Edits to a minibinder against a YdhG-like protein

The target is a YdhG-like domain-containing protein from Bacteroidota.

Target sequence: MQNVKFQSVAEFLAFLPPDELEVVEFLRQLIYDCIPDVSEKLAYNVPYFKRHKNICFIWPASVLWGKQKTYEGVRMGFTSGHLLTDETGYLNMDGRKFVGWRDFTSIEAIDVELLQAFIYEAVVIDEELTRKRK

Starting binder sequence: MPNERFWRFIQEFDAIVYERRGLSRRRRRRLIERVTRRTRRRASPAQQRIIRQLERVYLRILNRQ

A model of the two together, with the target as the first chain:
Amino acid sequence: MQNVKFQSVAEFLAFLPPDELEVVEFLRQLIYDCIPDVSEKLAYNVPYFKRHKNICFIWPASVLWGKQKTYEGVRMGFTSGHLLTDETGYLNMDGRKFVGWRDFTSIEAIDVELLQAFIYEAVVIDEELTRKRK
Amino acid sequence: MPNERFWRFIQEFDAIVYERRGLSRRRRRRLIERVTRRTRRRASPAQQRIIRQLERVYLRILNRQ
């Protein structure tokens, strides 16, 4: 279990080693660029990004929930990954029903345009699902 | 392409699909296709891929209505 519970996104960022911080800040900026009205809050000690519902999260390997993590770098996850169009299999689901994710050890490893496309599609799906409940 | 353009693109599609009344599905499809074509003309090849993906998503939403 992580010994420190962050009180804010700023505290979370201050905790990170430099290589993870670089990737996290890039991903955060990318999300804000795509979704100007997004809400960012901590859940499970990491940032989650919400409009009507949670859309995506950023999870650096150094921030633990429970026991040891089995990945390196920074995980970018989509809470409704099962609904995204992923023709190349860029996202992993590893038997998960809903969440799809990709791990990055550097900014250079990010397919920025594909990730932007996933972020925008997730926004559109969030809006569609909300409107179906009206 | 600045994020404002993609966001405006999404807002325009939302209006076509959800807000404008009295339009047939065929008319809504044509409007989506027209907006897509207009937006692609000044976009890089990579940005055009994102725009085409968004068009496909909205056309699927129309088919489910």

The structures and binding effects described here may be plausible, but all are computed predictions rather than measurements.

The first design carries F6L in helix 1 of the binder, and the modelled interaction gets stronger. Leucine rests on target Y120 as phenylalanine did, while binder N3 gains a backbone hydrogen bond to target D33 and binder R49 a salt bridge to target E113. The smaller side chain may let the helix settle differently. This design becomes the parent, the one on which further edits are made.

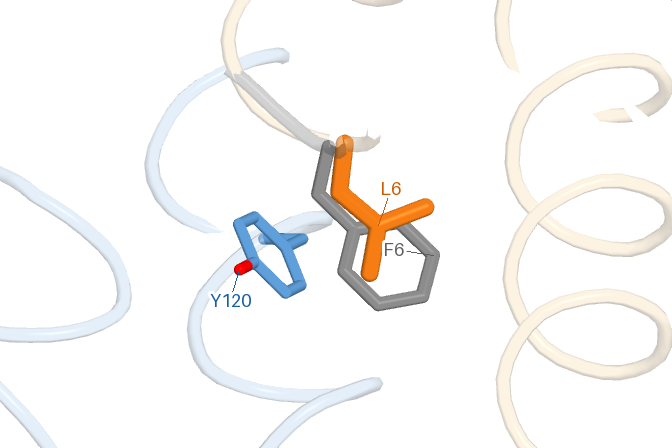
F6L beside target Y120, with the old side chain gray, the new one orange and target residues blue. Throughout, dashed lines are the polar contacts of just the one model drawn; only those that persist from model to model count as bonds in the text.

The next design, D14M/Q53Y, is expected to be a stronger binder. In helix 1, methionine replaces a negative charge close to target E127 and packs against that residue. In helix 3, tyrosine keeps glutamine's hydrogen bond to target E121, adds one to the backbone of D86, and lies against T85, L114, A117 and F118. Relief of repulsion and fuller packing could both contribute, and both edits are carried forward.

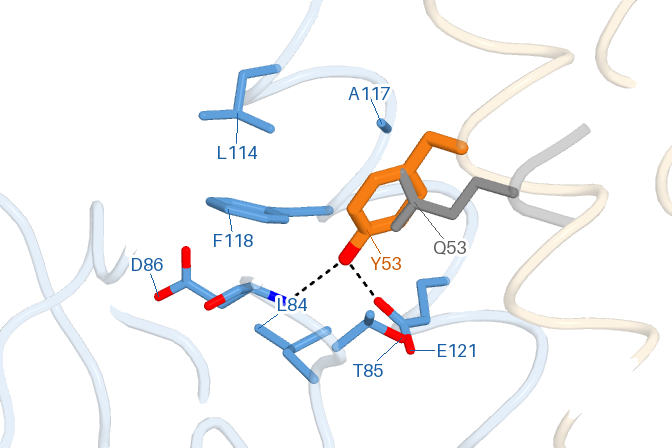
Q53Y among target L84, T85, D86, L114, A117, F118 and E121.

Y18K/V57A is predicted to be tolerated, with no clear gain. Lysine gives up tyrosine's packing on target E128 and R131 for a salt bridge to E127, perhaps an even exchange. Alanine still reaches target E121, as valine did. The parent stays.

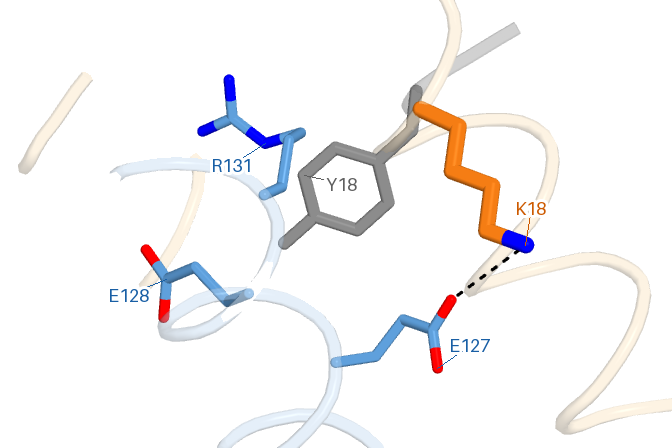
Y18K near target E127, E128 and R131.

With I50T/R60E/I61L, the design is far less likely to bind, by the model. No reliable pose emerges, so only the old contacts offer clues. Binder I50 lay against target E113, Q116, A117 and Y120, and threonine is smaller and more polar. Binder R60 paired with target E121, which glutamate could repel, while I61 made only glancing contact. The cause is unresolved, and the edits are dropped.

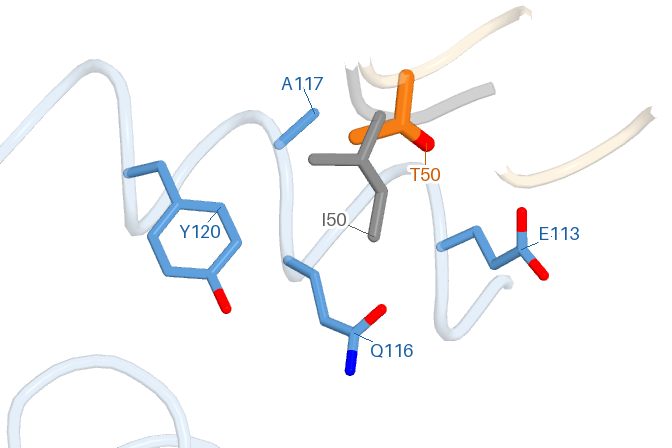
I50T with target E113, Q116, A117 and Y120.

P2N/I50L ranks far worse than the parent. Leucine keeps the contacts with target Q116, A117 and Y120 but loses E113. Asparagine replaces a proline that only grazed target D33, and the neighboring binder residues M1 and N3 lose their backbone hydrogen bonds to D33. Either a loosened N-terminal loop or altered branching at position 50 could be responsible. Neither edit is kept.

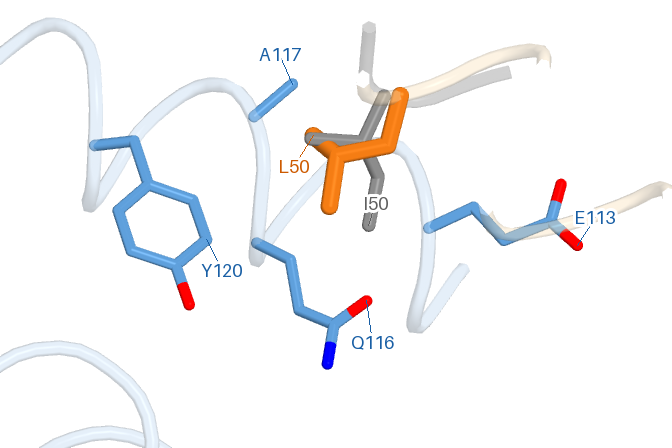
I50L beside target E113, Q116, A117 and Y120.

For Y18F/E19D, the modelled interaction gets stronger. Without the hydroxyl, the ring at position 18 spreads its contacts from target E128 and R131 to V124 and E127, and binder M14 also reaches V123 and V124. The shorter aspartate loses the salt bridge to target R131, although binder R20 now hydrogen-bonds to that residue's backbone. Broader nonpolar packing is a plausible explanation, and the pair enters the parent.

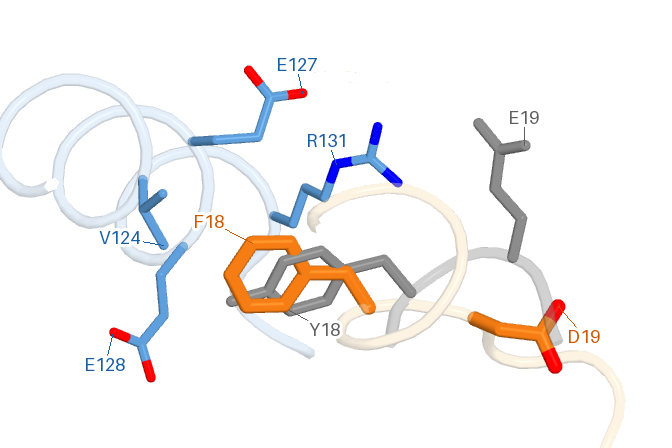
Y18F and E19D near target V124, E127, E128 and R131.

The combination M1L/L6R/R56K is predicted to be highly damaging. Arginine at position 6 packs on and hydrogen-bonds to target Y120, but brings a charge to a site previously filled by nonpolar residues. The binder's N-terminal backbone loses its bonds to target D33, and lysine fails to keep R56's salt bridge to target E87. These effects cannot be separated here, and the parent is retained.

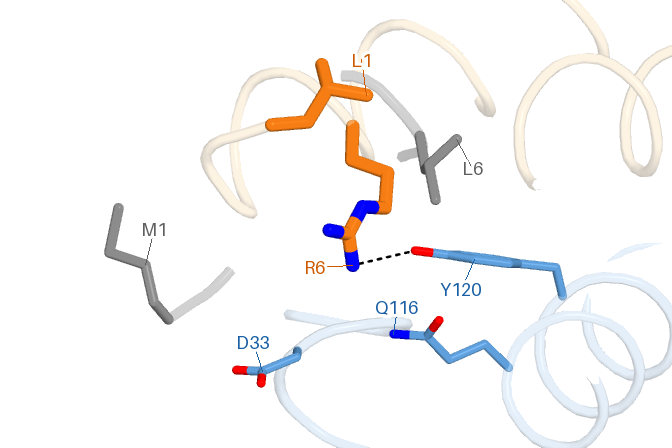
L6R and M1L with target D33, Q116 and Y120.

R20E/I50F/Y53L is expected to be a much weaker binder. Leucine at position 53 only brushes target T85 and A117, losing tyrosine's broad packing and hydrogen bonds. Phenylalanine at 50 loses target E113, and glutamate at 20 loses the bond to the backbone of target R131. The vacated tyrosine site is a likely contributor, though position 50 has changed too. The design is discarded.

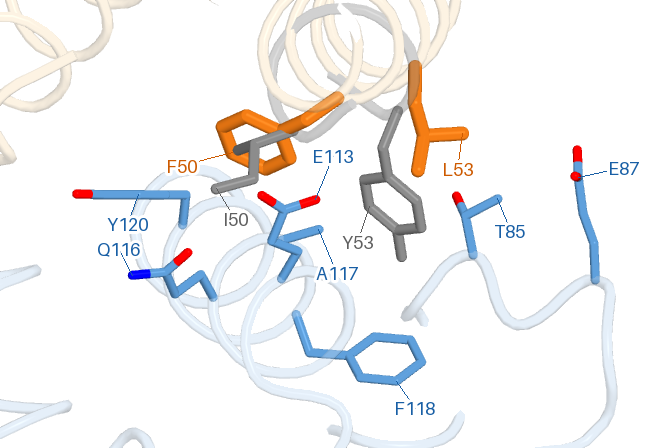
Y53L and I50F with target T85, E87, E113, Q116, A117, F118 and Y120.

N3D/I10V/F13G ranks better. Aspartate preserves the backbone bond to target D33, valine still meets Y120, and glycine gives up phenylalanine's contact with V124. In helix 3, binder Y58 and I61 gain contacts with target V124 and E128, respectively. Less bulk on helix 1 may let helix 3 sit closer, but the contacts do not clearly explain the gain. All three edits are adopted.

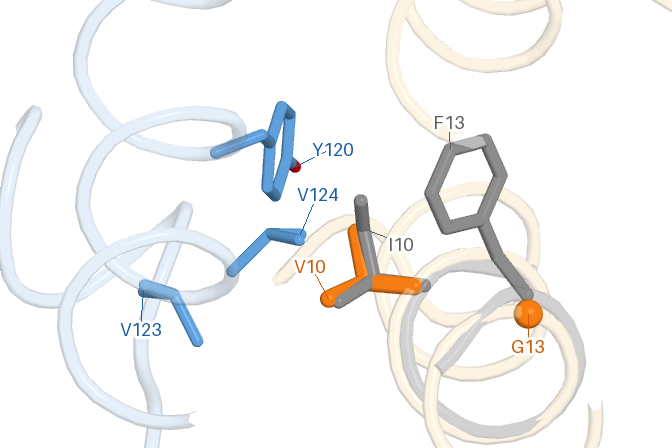
I10V and F13G near target Y120, V123 and V124.

V10A/M14Y leaves the modelled interaction about as strong as before. Alanine scarcely reaches target Y120, though binder W7 now packs there. Tyrosine covers target V123, V124 and E127 as methionine did and adds a hydrogen bond to E127. Gains and losses may cancel, and the parent is unchanged.

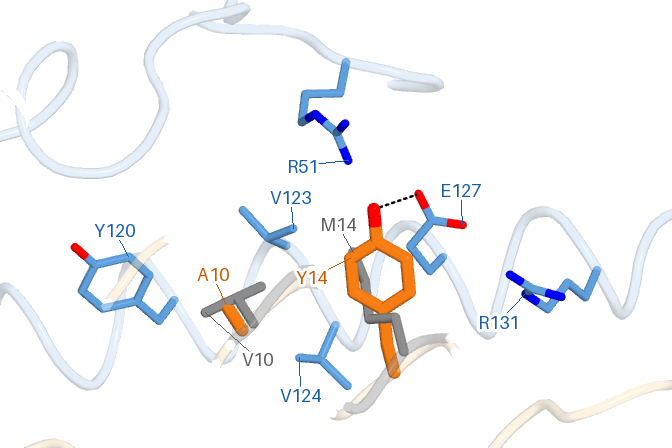
M14Y and V10A with target R51, Y120, V123, V124, E127 and R131.

On its own, R49A is predicted to be tolerated. Alanine still touches target E113 but cannot form arginine's salt bridge. That pairing therefore seems dispensable, as solvent-exposed charge pairs often are. With nothing gained, the parent keeps R49.

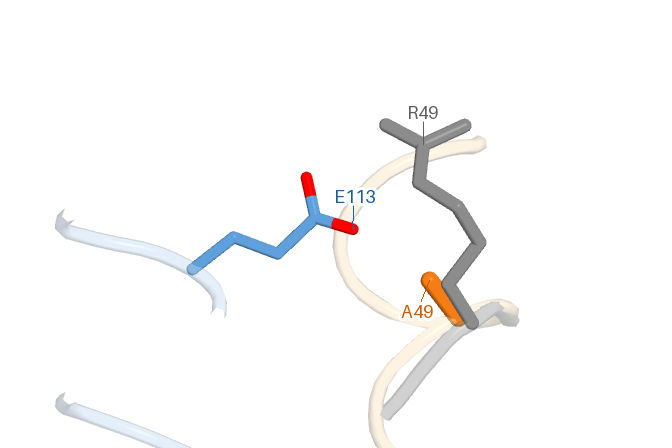
R49A beside target E113.

R20Q/Y53H ranks level with the parent. Glutamine removes a positive charge near target R131 and makes no lasting contact. Histidine preserves tyrosine's packing on target T85, A117 and F118 and its hydrogen bond to E121, suggesting that another polar ring can serve here. The edits are not carried forward.

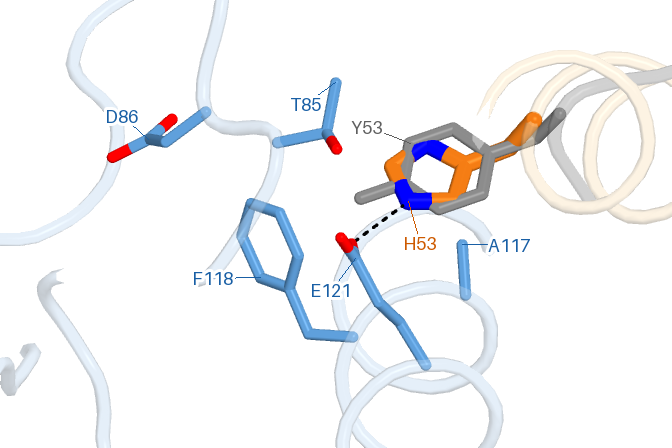
Y53H among target T85, D86, A117, F118 and E121.

With M1L alone, the design is about as likely to bind, by the model. The hydrogen bond to target D33 survives, as it can when the backbone supplies it. This points to L6R or R56K as the likelier source of the earlier loss. The parent keeps methionine.

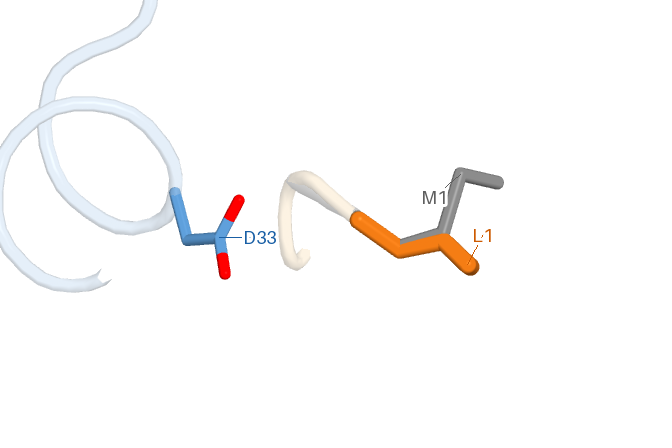
M1L beside target D33.

I61N makes little difference to the modelled interaction. Asparagine replaces isoleucine's packing against target E128 with a hydrogen bond to it, so this end of helix 3 appears to accept either chemistry. The parent stands.

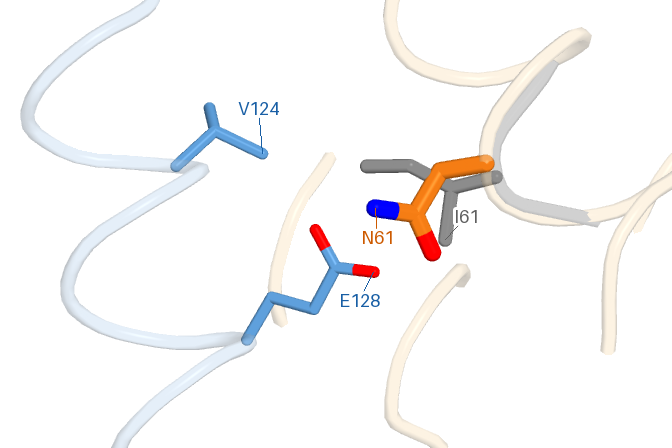
I61N near target V124 and E128.

V10I/A46W/I61N is expected to be a weaker binder. Isoleucine packs on target Y120 as valine did, and asparagine again bonds to E128. Where alanine hardly reached target E113, tryptophan meets V112, E113 and Q116 and hydrogen-bonds to Q116. The added contacts do not explain the decline. Since I61N alone was neutral, extra bulk at 10 or 46 is the likelier cause. The design is set aside.

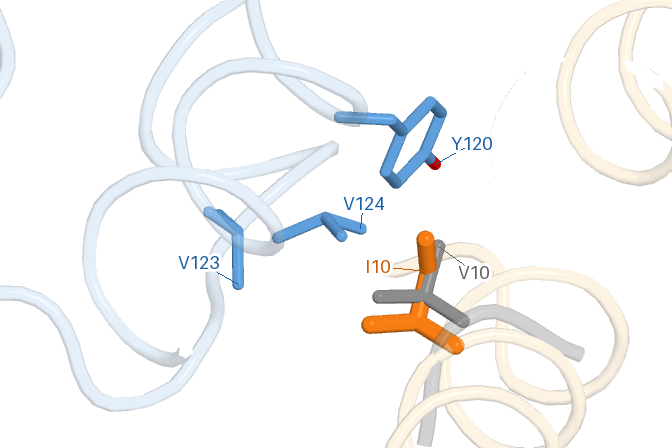
V10I near target Y120, V123 and V124.

The loop edit R20N is predicted to be tolerated. It removes the like charge near target R131 without forming a stable contact, so that repulsion seems to cost little. R20 remains in the parent.

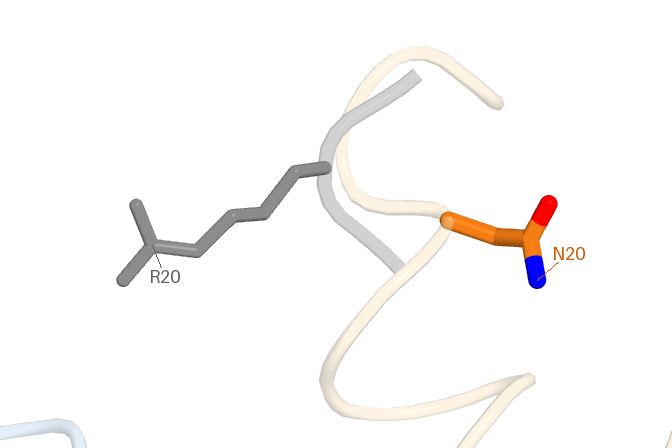
R20N, with the old binder laid onto the new pose and no target residue close enough to draw.

R60H/R64E ranks about the same as the parent. The binder loses R60's hydrogen bond to target T85 and R64's salt bridge to E128, along with R64's unfavorable approach to K132. Neither replacement makes a lasting contact, suggesting that these arginines contribute little overall. The parent is retained.

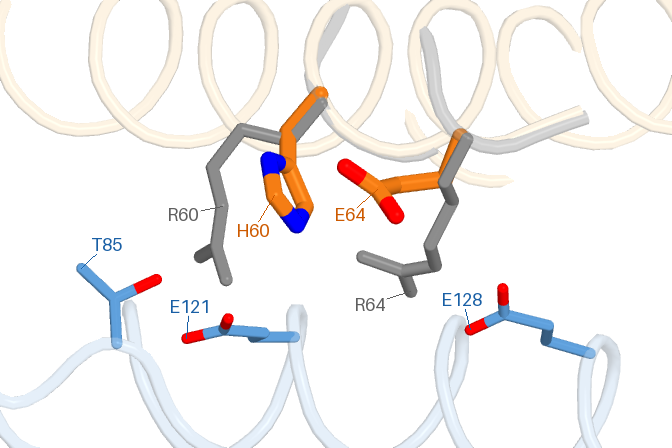
R60H and R64E with target T85, E121 and E128.

With R60M, predicted binding is essentially unchanged. Methionine only grazes target T85, and binder Y53 also loses its packing there. The arginine's hydrogen bond again appears optional, and the edit is not adopted.

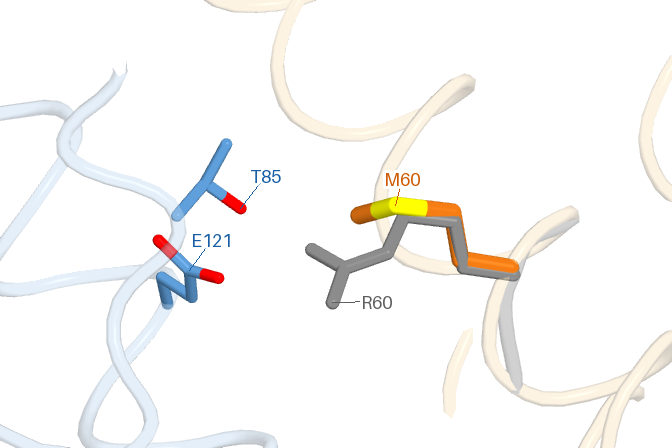
R60M near target T85 and E121.

L6F/V10A/R49F is predicted to be damaging. Phenylalanine at 6 still rests on target Y120, while alanine at 10 nearly loses it. Phenylalanine at 49 exchanges the salt bridge for packing on target E113 and L114. Binder M1 and D3 both lose their backbone bonds to target D33. The result fits the earlier preference for leucine at 6, although no edit is isolated, and the parent stays.

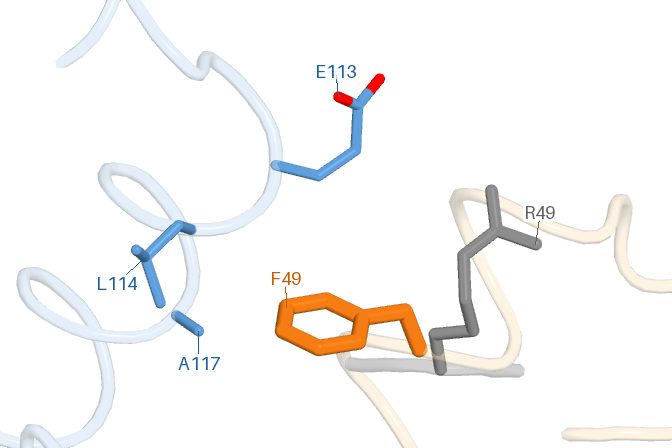
R49F beside target E113, L114 and A117.

The best design is therefore the parent carrying N3D/F6L/I10V/F13G/D14M/Y18F/E19D/Q53Y. It ranks far better than the start, and its interface is predicted with confidence.

Final binder sequence: MPDERLWRFVQEGMAIVFDRRGLSRRRRRRLIERVTRRTRRRASPAQQRIIRYLERVYLRILNRQ

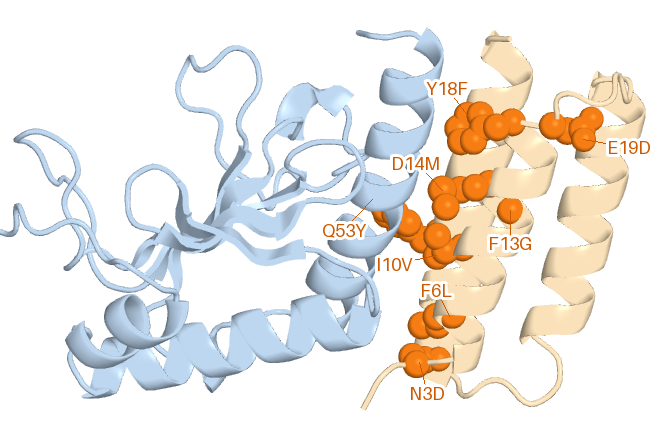
The final complex, with the target pale blue, the binder pale orange and side chains that differ from the start as orange spheres.

The predictions favor a largely nonpolar binder face along the target helix running from E113 to R131. Target Y120 is covered by binder L6, V10, I50 and L54, with leucine preferred to phenylalanine at 6. An uncharged methionine or tyrosine at binder position 14, with phenylalanine at 18, suits the stretch from target V123 to R131. At 53, a ring that can hydrogen-bond, tyrosine or histidine, fits against target A117 and F118 while reaching E121. Binder W7, never edited, lies against target I35, P36, R51 and V123, and the N-terminal backbone holds target D33.

The predictions also favor keeping isoleucine at binder position 50, since every design replacing it ranks far worse, though each carries other edits. With the same caveat, they argue against arginine at 6, leucine at 53, added bulk at 10 or 46, and changes that detach the N-terminal loop. Binder positions 20, 49, 60, 61 and 64 are more permissive, and the salt bridges at the edge of the interface appear to matter less than the fit at its center.